Interviewer: The target is Immunity protein 50 of a polymorphic toxin system, from Xanthomonadaceae.

Target sequence: MISNSDAVTSIFGYWPDFADARLMSFDYSAKGVVTLELSYIDASAGKSAVVALLFTGVRDIQLGELASDNVLDRLDVADSTPLLVTLEPCIGLGGSFTCTAATVTGVVPNNSFKPNPLRGSA

Starting minibinder: MTEQEALELLLVIYQAWDDRYVAALRRGERGGKDPRQQALRALIKWFLRRYPKAYARFVYGEDVQ

Predicted starting complex, target first:
Amino acid sequence: MISNSDAVTSIFGYWPDFADARLMSFDYSAKGVVTLELSYIDASAGKSAVVALLFTGVRDIQLGELASDNVLDRLDVADSTPLLVTLEPCIGLGGSFTCTAATVTGVVPNNSFKPNPLRGSA
Amino acid sequence: MTEQEALELLLVIYQAWDDRYVAALRRGERGGKDPRQQALRALIKWFLRRYPKAYARFVYGEDVQ
């Protein structure tokens, strides 16, 4: 369960699982805090936003292959105790960690995003 | 295959995948469950790794590197 998930679904109309999202920022604190900033695009709807996620009570970090470019295939937060966060990479950062809470802390829409004109052609 | 040819092929593949993926998520389902979707997604990921500039131009709408 992700607190404040409505901030994301109000933009896109769904929770995106973050397919093709670019990792814009990754932050880790030894106090058990992980923050991600993900740029996600729904190209057919012409919508884009940077979504900030905060994870607290983080343990059991198994993350690797952070690269200069990082693109997710999927971000999953399993509703268990503790929560299991899994990053499935297309390229770069991937793996898993557990946390006690997950929260959407910011959503910054990209109002200048323009859909690929070839998408949606009939 | 050239970058331009990769871009043209990627347009077809990505549109087929994305339309089904987003439709499933809008219905409250998990995306990517259908085997045809999974196959299309595997091809998209192969293009991302092999032709990263074509992918960036198509998905993000501009040259990112």

All structures, and all verdicts on whether a change strengthens, weakens or preserves binding, are computed rather than measured.

What does R26L do to the binder?

Designer: It ranks far worse. R26, in the binder's first helix, rests against target Y14 and forms a salt bridge with target D42. Leucine is shorter and uncharged, so it may serve neither partner well. That is an inference, since the variant cannot be placed reliably. The starting design remains the template, the best design so far.

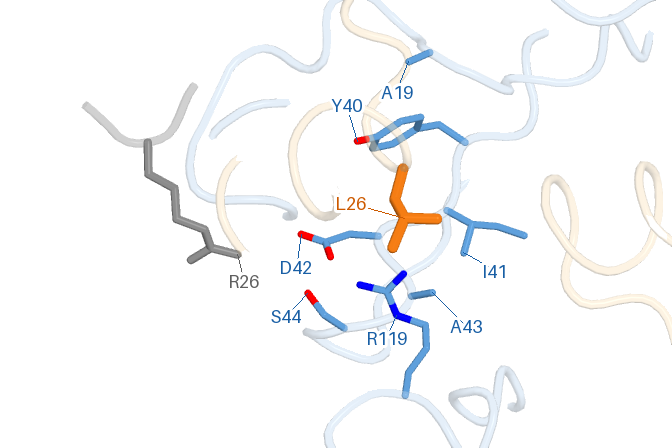
R26L overlaid on the earlier pose near target D42 and A43, with the old side chain gray, the new one orange and target residues blue. Each close-up shows one of several predicted models, with close polar atoms joined by dashes; the discussion ignores those that don't recur across predictions.

Interviewer: What about Y60E, in the third helix?

Designer: That is a predicted loss, so the template stays. The tyrosine lies against target R22 and I41. Glutamate could in principle pair with that arginine, but no dependable binding arrangement emerges. It may offer too little surface to I41, or bring negative charge too near target D20.

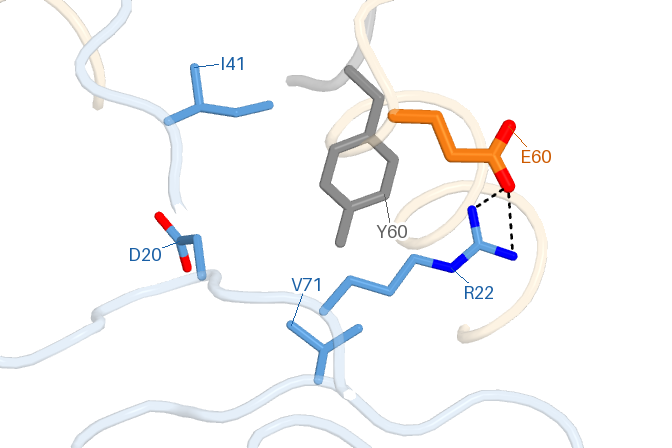
Y60E beside target D20, R22, I41 and V71.

Interviewer: How does R26F+V59R fare?

Designer: It is a poorer predicted binder and is set aside. The arginine that meets target Y14 and D42 is removed again, while binder V59, which only grazes target D20, I41 and F113, becomes long and charged. The resulting pose is uncertain, and the effects of the two changes cannot be separated.

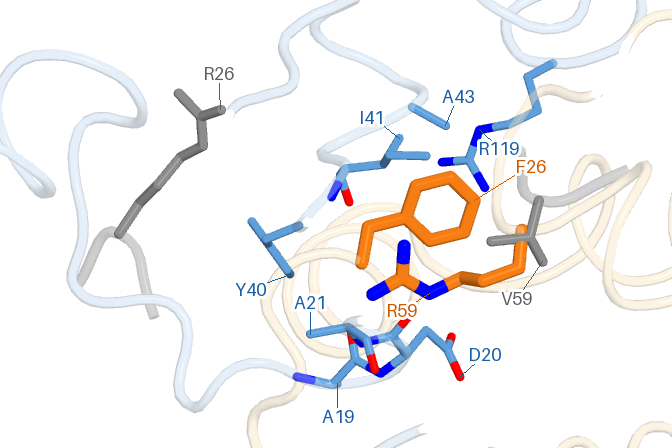
R26F+V59R overlaid on the earlier pose, near target A19, D20, Y40 and I41.

Interviewer: And F58V, in the third helix?

Designer: It ranks better and becomes the template. Phenylalanine leans on target N116, whereas valine hydrogen-bonds to it through the backbone, perhaps because the smaller side chain allows a closer approach. Elsewhere, binder K33 pairs with target D17, and binder R26 bonds to the backbone of target F12. Like-charge encounters with target D42 and R74 disappear, as does binder R30's salt bridge to target D76.

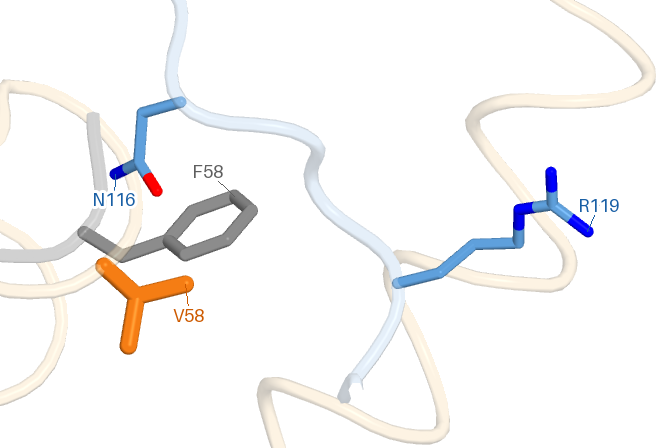
F58V with target N116 and R119.

Interviewer: What happens with G32D, in the loop after the first helix?

Designer: A large predicted gain, which is carried forward. Neither residue holds a steady contact with the target, so local contacts don't explain it. The pose shifts: binder Y14 meets target R119 and binder W17 meets target A19, while the salt bridges to target D42 and D17 and a hydrogen bond to target S44 go. Replacing glycine might restrict the loop's shape.

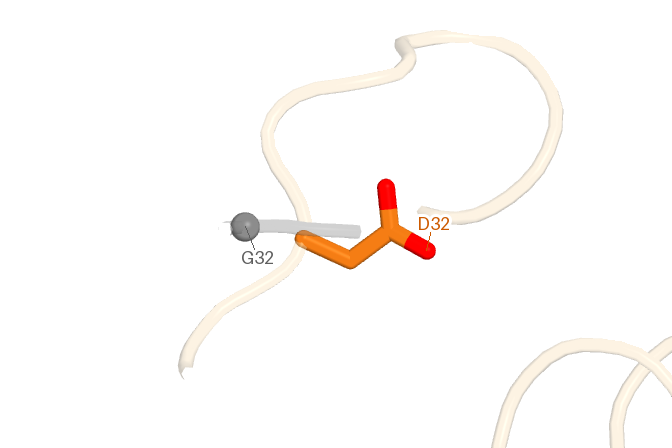
G32D, with no target residue close enough to be drawn.

Interviewer: What comes of Y21R, in the first helix?

Designer: It is predicted to bind more tightly and becomes the template. Tyrosine lies against target D17 and A19 and hydrogen-bonds to both. Arginine keeps that packing, forms a salt bridge with D17 and hydrogen-bonds to target Y40. A long, positive side chain plausibly suits this acidic spot. Binder R26 also regains its bridge to target D42.

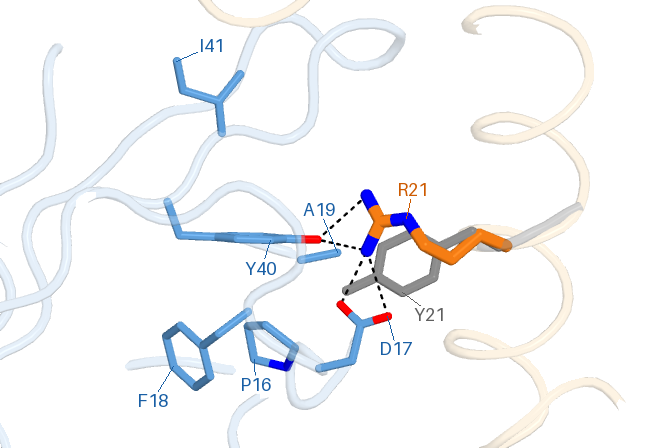
Y21R among target D17, A19 and Y40.

Interviewer: How about K45Y, in the second helix?

Designer: By the model, it is far less likely to bind, so lysine stays. Both side chains sit against target D73 and C90, but tyrosine replaces the salt bridge to D73 with a neutral hydrogen bond. Some contacts move elsewhere too, yet the simplest inference is that this site needs the positive charge.

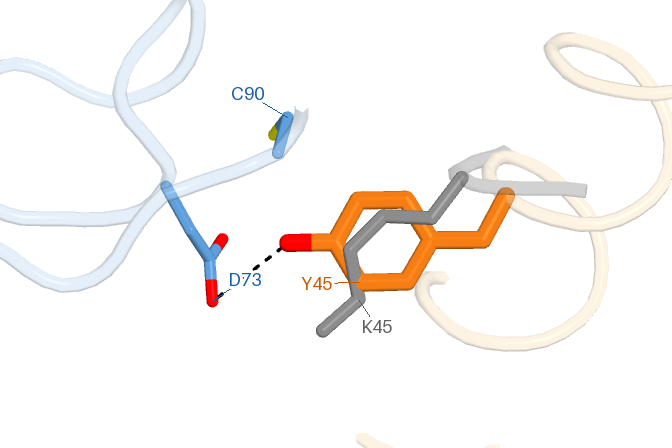
K45Y next to target D73 and C90.

Interviewer: Where does A16G+Y60R rank?

Designer: About level with the template, which stays. Binder position 16 has no lasting target contact either way. At 60, arginine keeps the contact with target I41 and the hydrogen bond to target D20's backbone. It adds bonds to target S39 but puts positive charge beside target R22, and those effects may cancel.

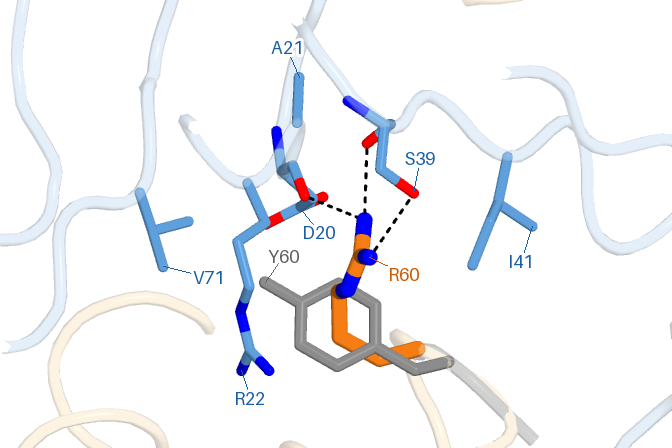
Y60R with target D20, R22, S39 and I41.

Interviewer: What does the trial of R30S+Y55F give?

Designer: Much the same ranking, and neither change is kept. In the binder's loop, R30 pairs with target D76 and hydrogen-bonds to the backbone of target W15 and P16, while serine holds no steady contact. At 55, removing the hydroxyl ends a hydrogen bond to target D20, though the ring rests against that residue. These polar contacts seem dispensable, unless the two changes offset each other.

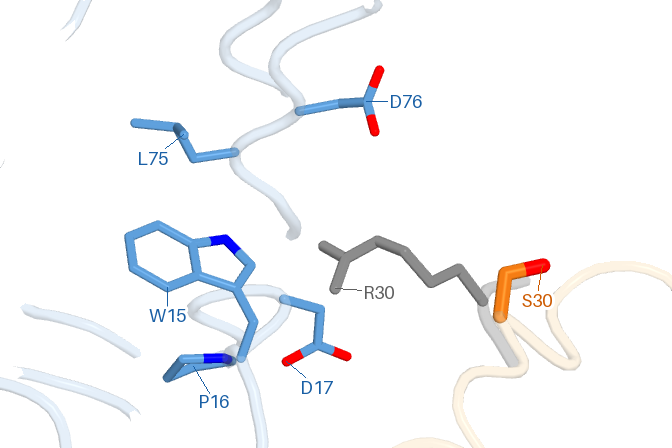
R30S near target W15, P16 and D76.

Interviewer: And Y60R alone?

Designer: Predicted binding is again essentially unchanged, and the change is not kept. The arginine makes the same contacts with target D20, S39 and I41 as it does alongside A16G, and it still sits close to target R22. That suggests A16G hides neither a benefit nor a penalty.

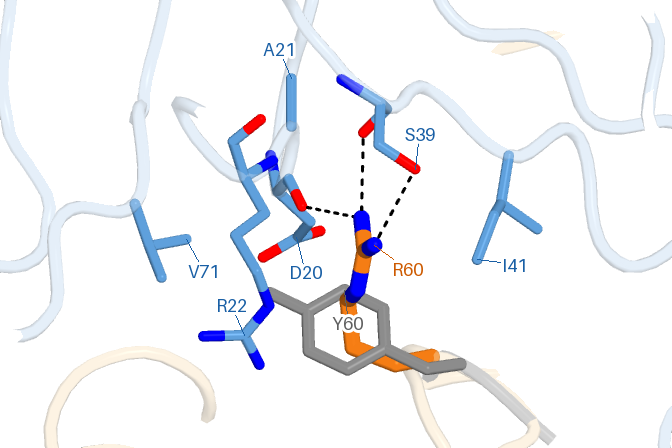
Y60R on its own, beside target D20, R22, S39 and I41.

Interviewer: How does Y60F compare?

Designer: It ranks about even, so the template keeps its tyrosine. Phenylalanine gives up the contacts with target D20, including the backbone hydrogen bond, but still lies against target R22 and I41. The hydroxyl appears to add little. Tyrosine, arginine and phenylalanine all reach I41, which may be what matters here.

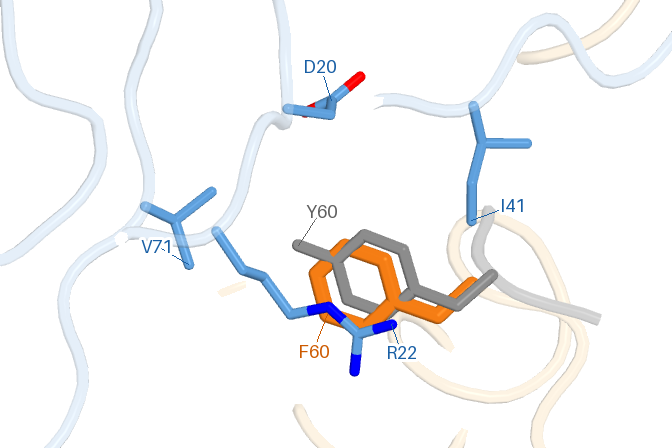
Y60F with target D20, R22, I41 and V71.

Interviewer: What is the effect of L7D+G31D?

Designer: The pair makes a better predicted binder, and both changes enter the template. Neither original residue touches the target consistently. Now D7, in the first helix, rests on target L118, and D31, in the loop, forms a salt bridge with target R74, despite lying near the like charge of target D17. Binder R30 and D32 also settle against R74. An acidic loop plausibly suits that arginine, but neither change can be credited alone.

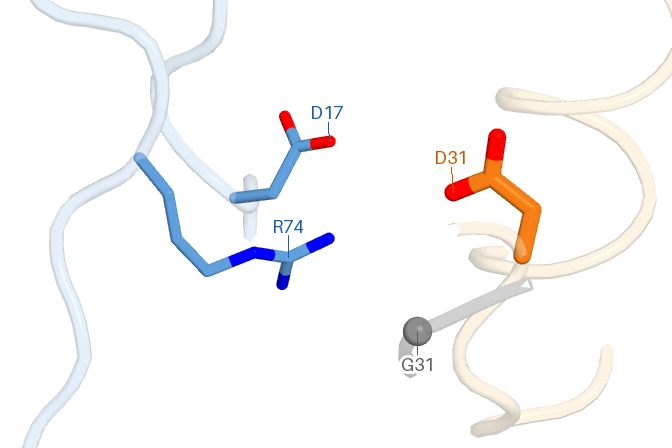
G31D with target D17 and R74.

Interviewer: What about R41T+Y60F?

Designer: A large predicted loss, so the template stands. R41, in the binder's second helix, bridges to both target D20 and D73, whereas the short, neutral threonine only brushes D73. Phenylalanine at 60 now meets target R22 and V71, leaving D20 and I41, and binder D7 comes away from target L118. Since Y60F alone is neutral on the previous template, the missing salt bridges are the likelier cause.

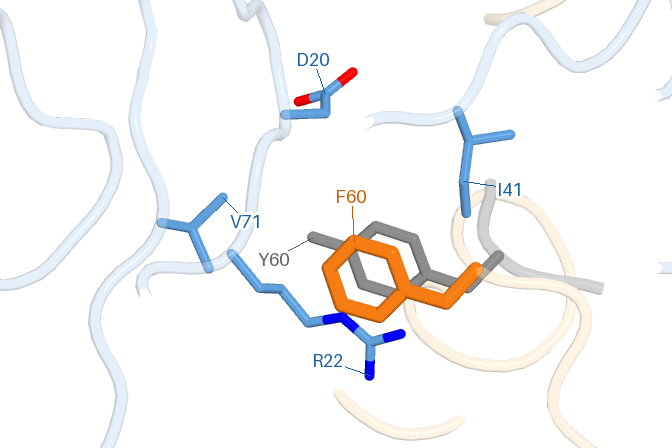
Y60F from the R41T+Y60F trial, near target D20, R22, I41 and V71.

Interviewer: Where does L11A land?

Designer: Roughly where the template does, and leucine is retained. From the first helix, it reaches target L118 and R119, while alanine touches only L118. Binder D18 gains a hydrogen bond to target S44 as binder V58 loses its bond to target N116. A large side chain seems unnecessary at 11.

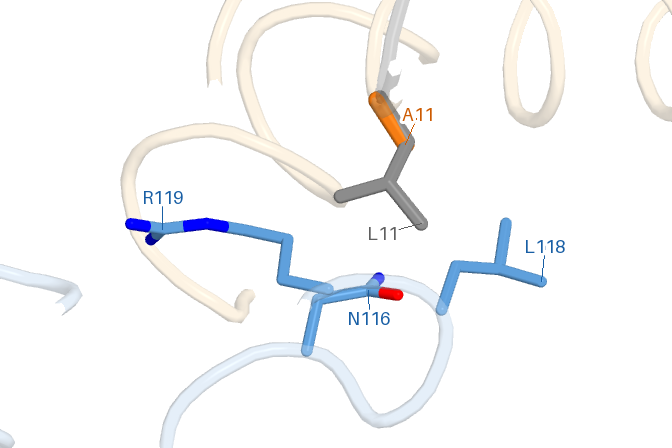
L11A beside target N116, L118 and R119.

Interviewer: How does Y14L+D32E do?

Designer: It is predicted to bind more weakly and is dropped. Binder Y14 rests on target A43, while leucine only skims target D20. Binder D32 lies against target R74 and forms a salt bridge with it, but glutamate, with the same charge and one more carbon, finds no lasting partner. Binder D31's bridge to R74 goes too, as does binder R21's contact with target A19. Either change, or both, could be responsible.

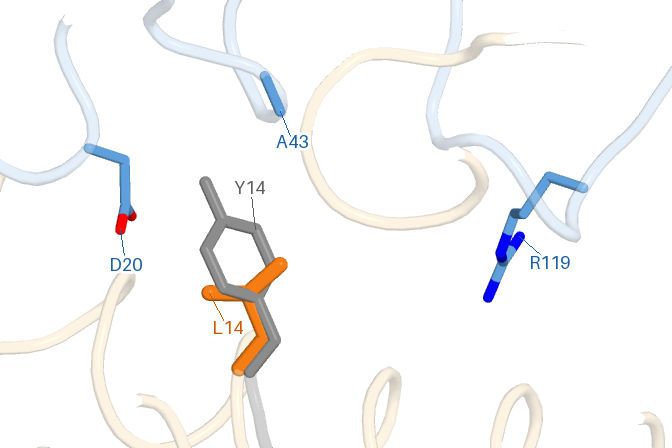
Y14L near target D20, A43 and R119.

Interviewer: And V59F, in the third helix?

Designer: It ranks far worse, so valine stays. Both side chains touch target D20, but with phenylalanine the neighbours lose contacts: binder V58 no longer bonds to target N116, and binder Y60 no longer rests on D20. Binder D7 also leaves target L118. The ring may be too bulky for this spot, nudging the helix out of place.

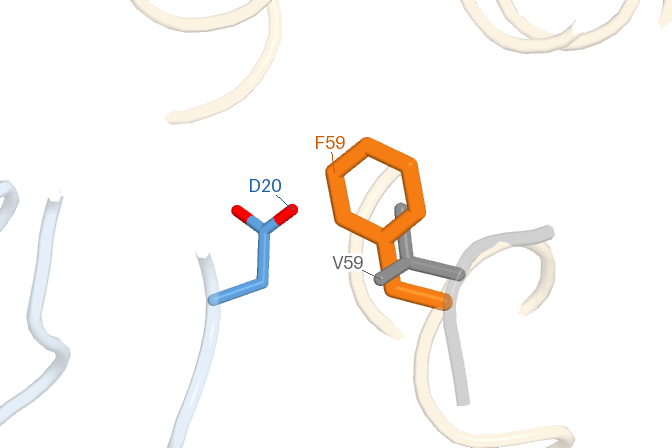
V59F against target D20.

Interviewer: Which design ranks best overall?

Designer: The one carrying L7D+Y21R+G31D+D32 in place of glycine+F58V, that is, L7D+Y21R+G31D+G32D+F58V. It ranks far better than the start, and its interface is predicted with confidence.

Final sequence: MTEQEADELLLVIYQAWDDRRVAALRRGERDDKDPRQQALRALIKWFLRRYPKAYARVVYGEDVQ

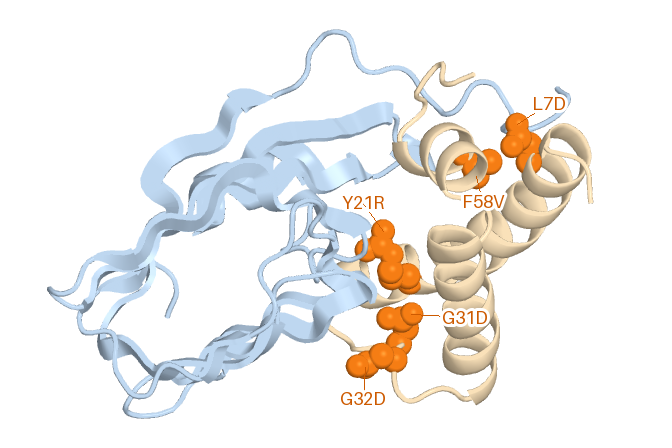
The whole final complex, with the target pale blue, the binder pale orange and the side chains that differ from the start as orange spheres.

Interviewer: What does this target want from a binder?

Designer: The predictions favor long, positive side chains facing its aspartates: binder R21 at target D17, R26 at target D42 and Y14, R41 between target D20 and D73, and K45 at target D73. Every variant that removes the charge at 26, 41 or 45 ranks worse, though 41 changes only as part of a pair.

In the binder's loop, they favor aspartates at 31 and 32, near target R74. The evidence is firmest for D32, since D31 arrives together with D7. In the third helix, valine is preferred to phenylalanine at both 58 and 59, while 60 accepts tyrosine, phenylalanine or arginine against target I41. Binder positions 11, 16, 30 and 55 appear to tolerate the changes tried.

The predictions argue against neutralizing the key positive residues, placing a ring at 59, putting glutamate at 60, or combining leucine at 14 with glutamate at 32.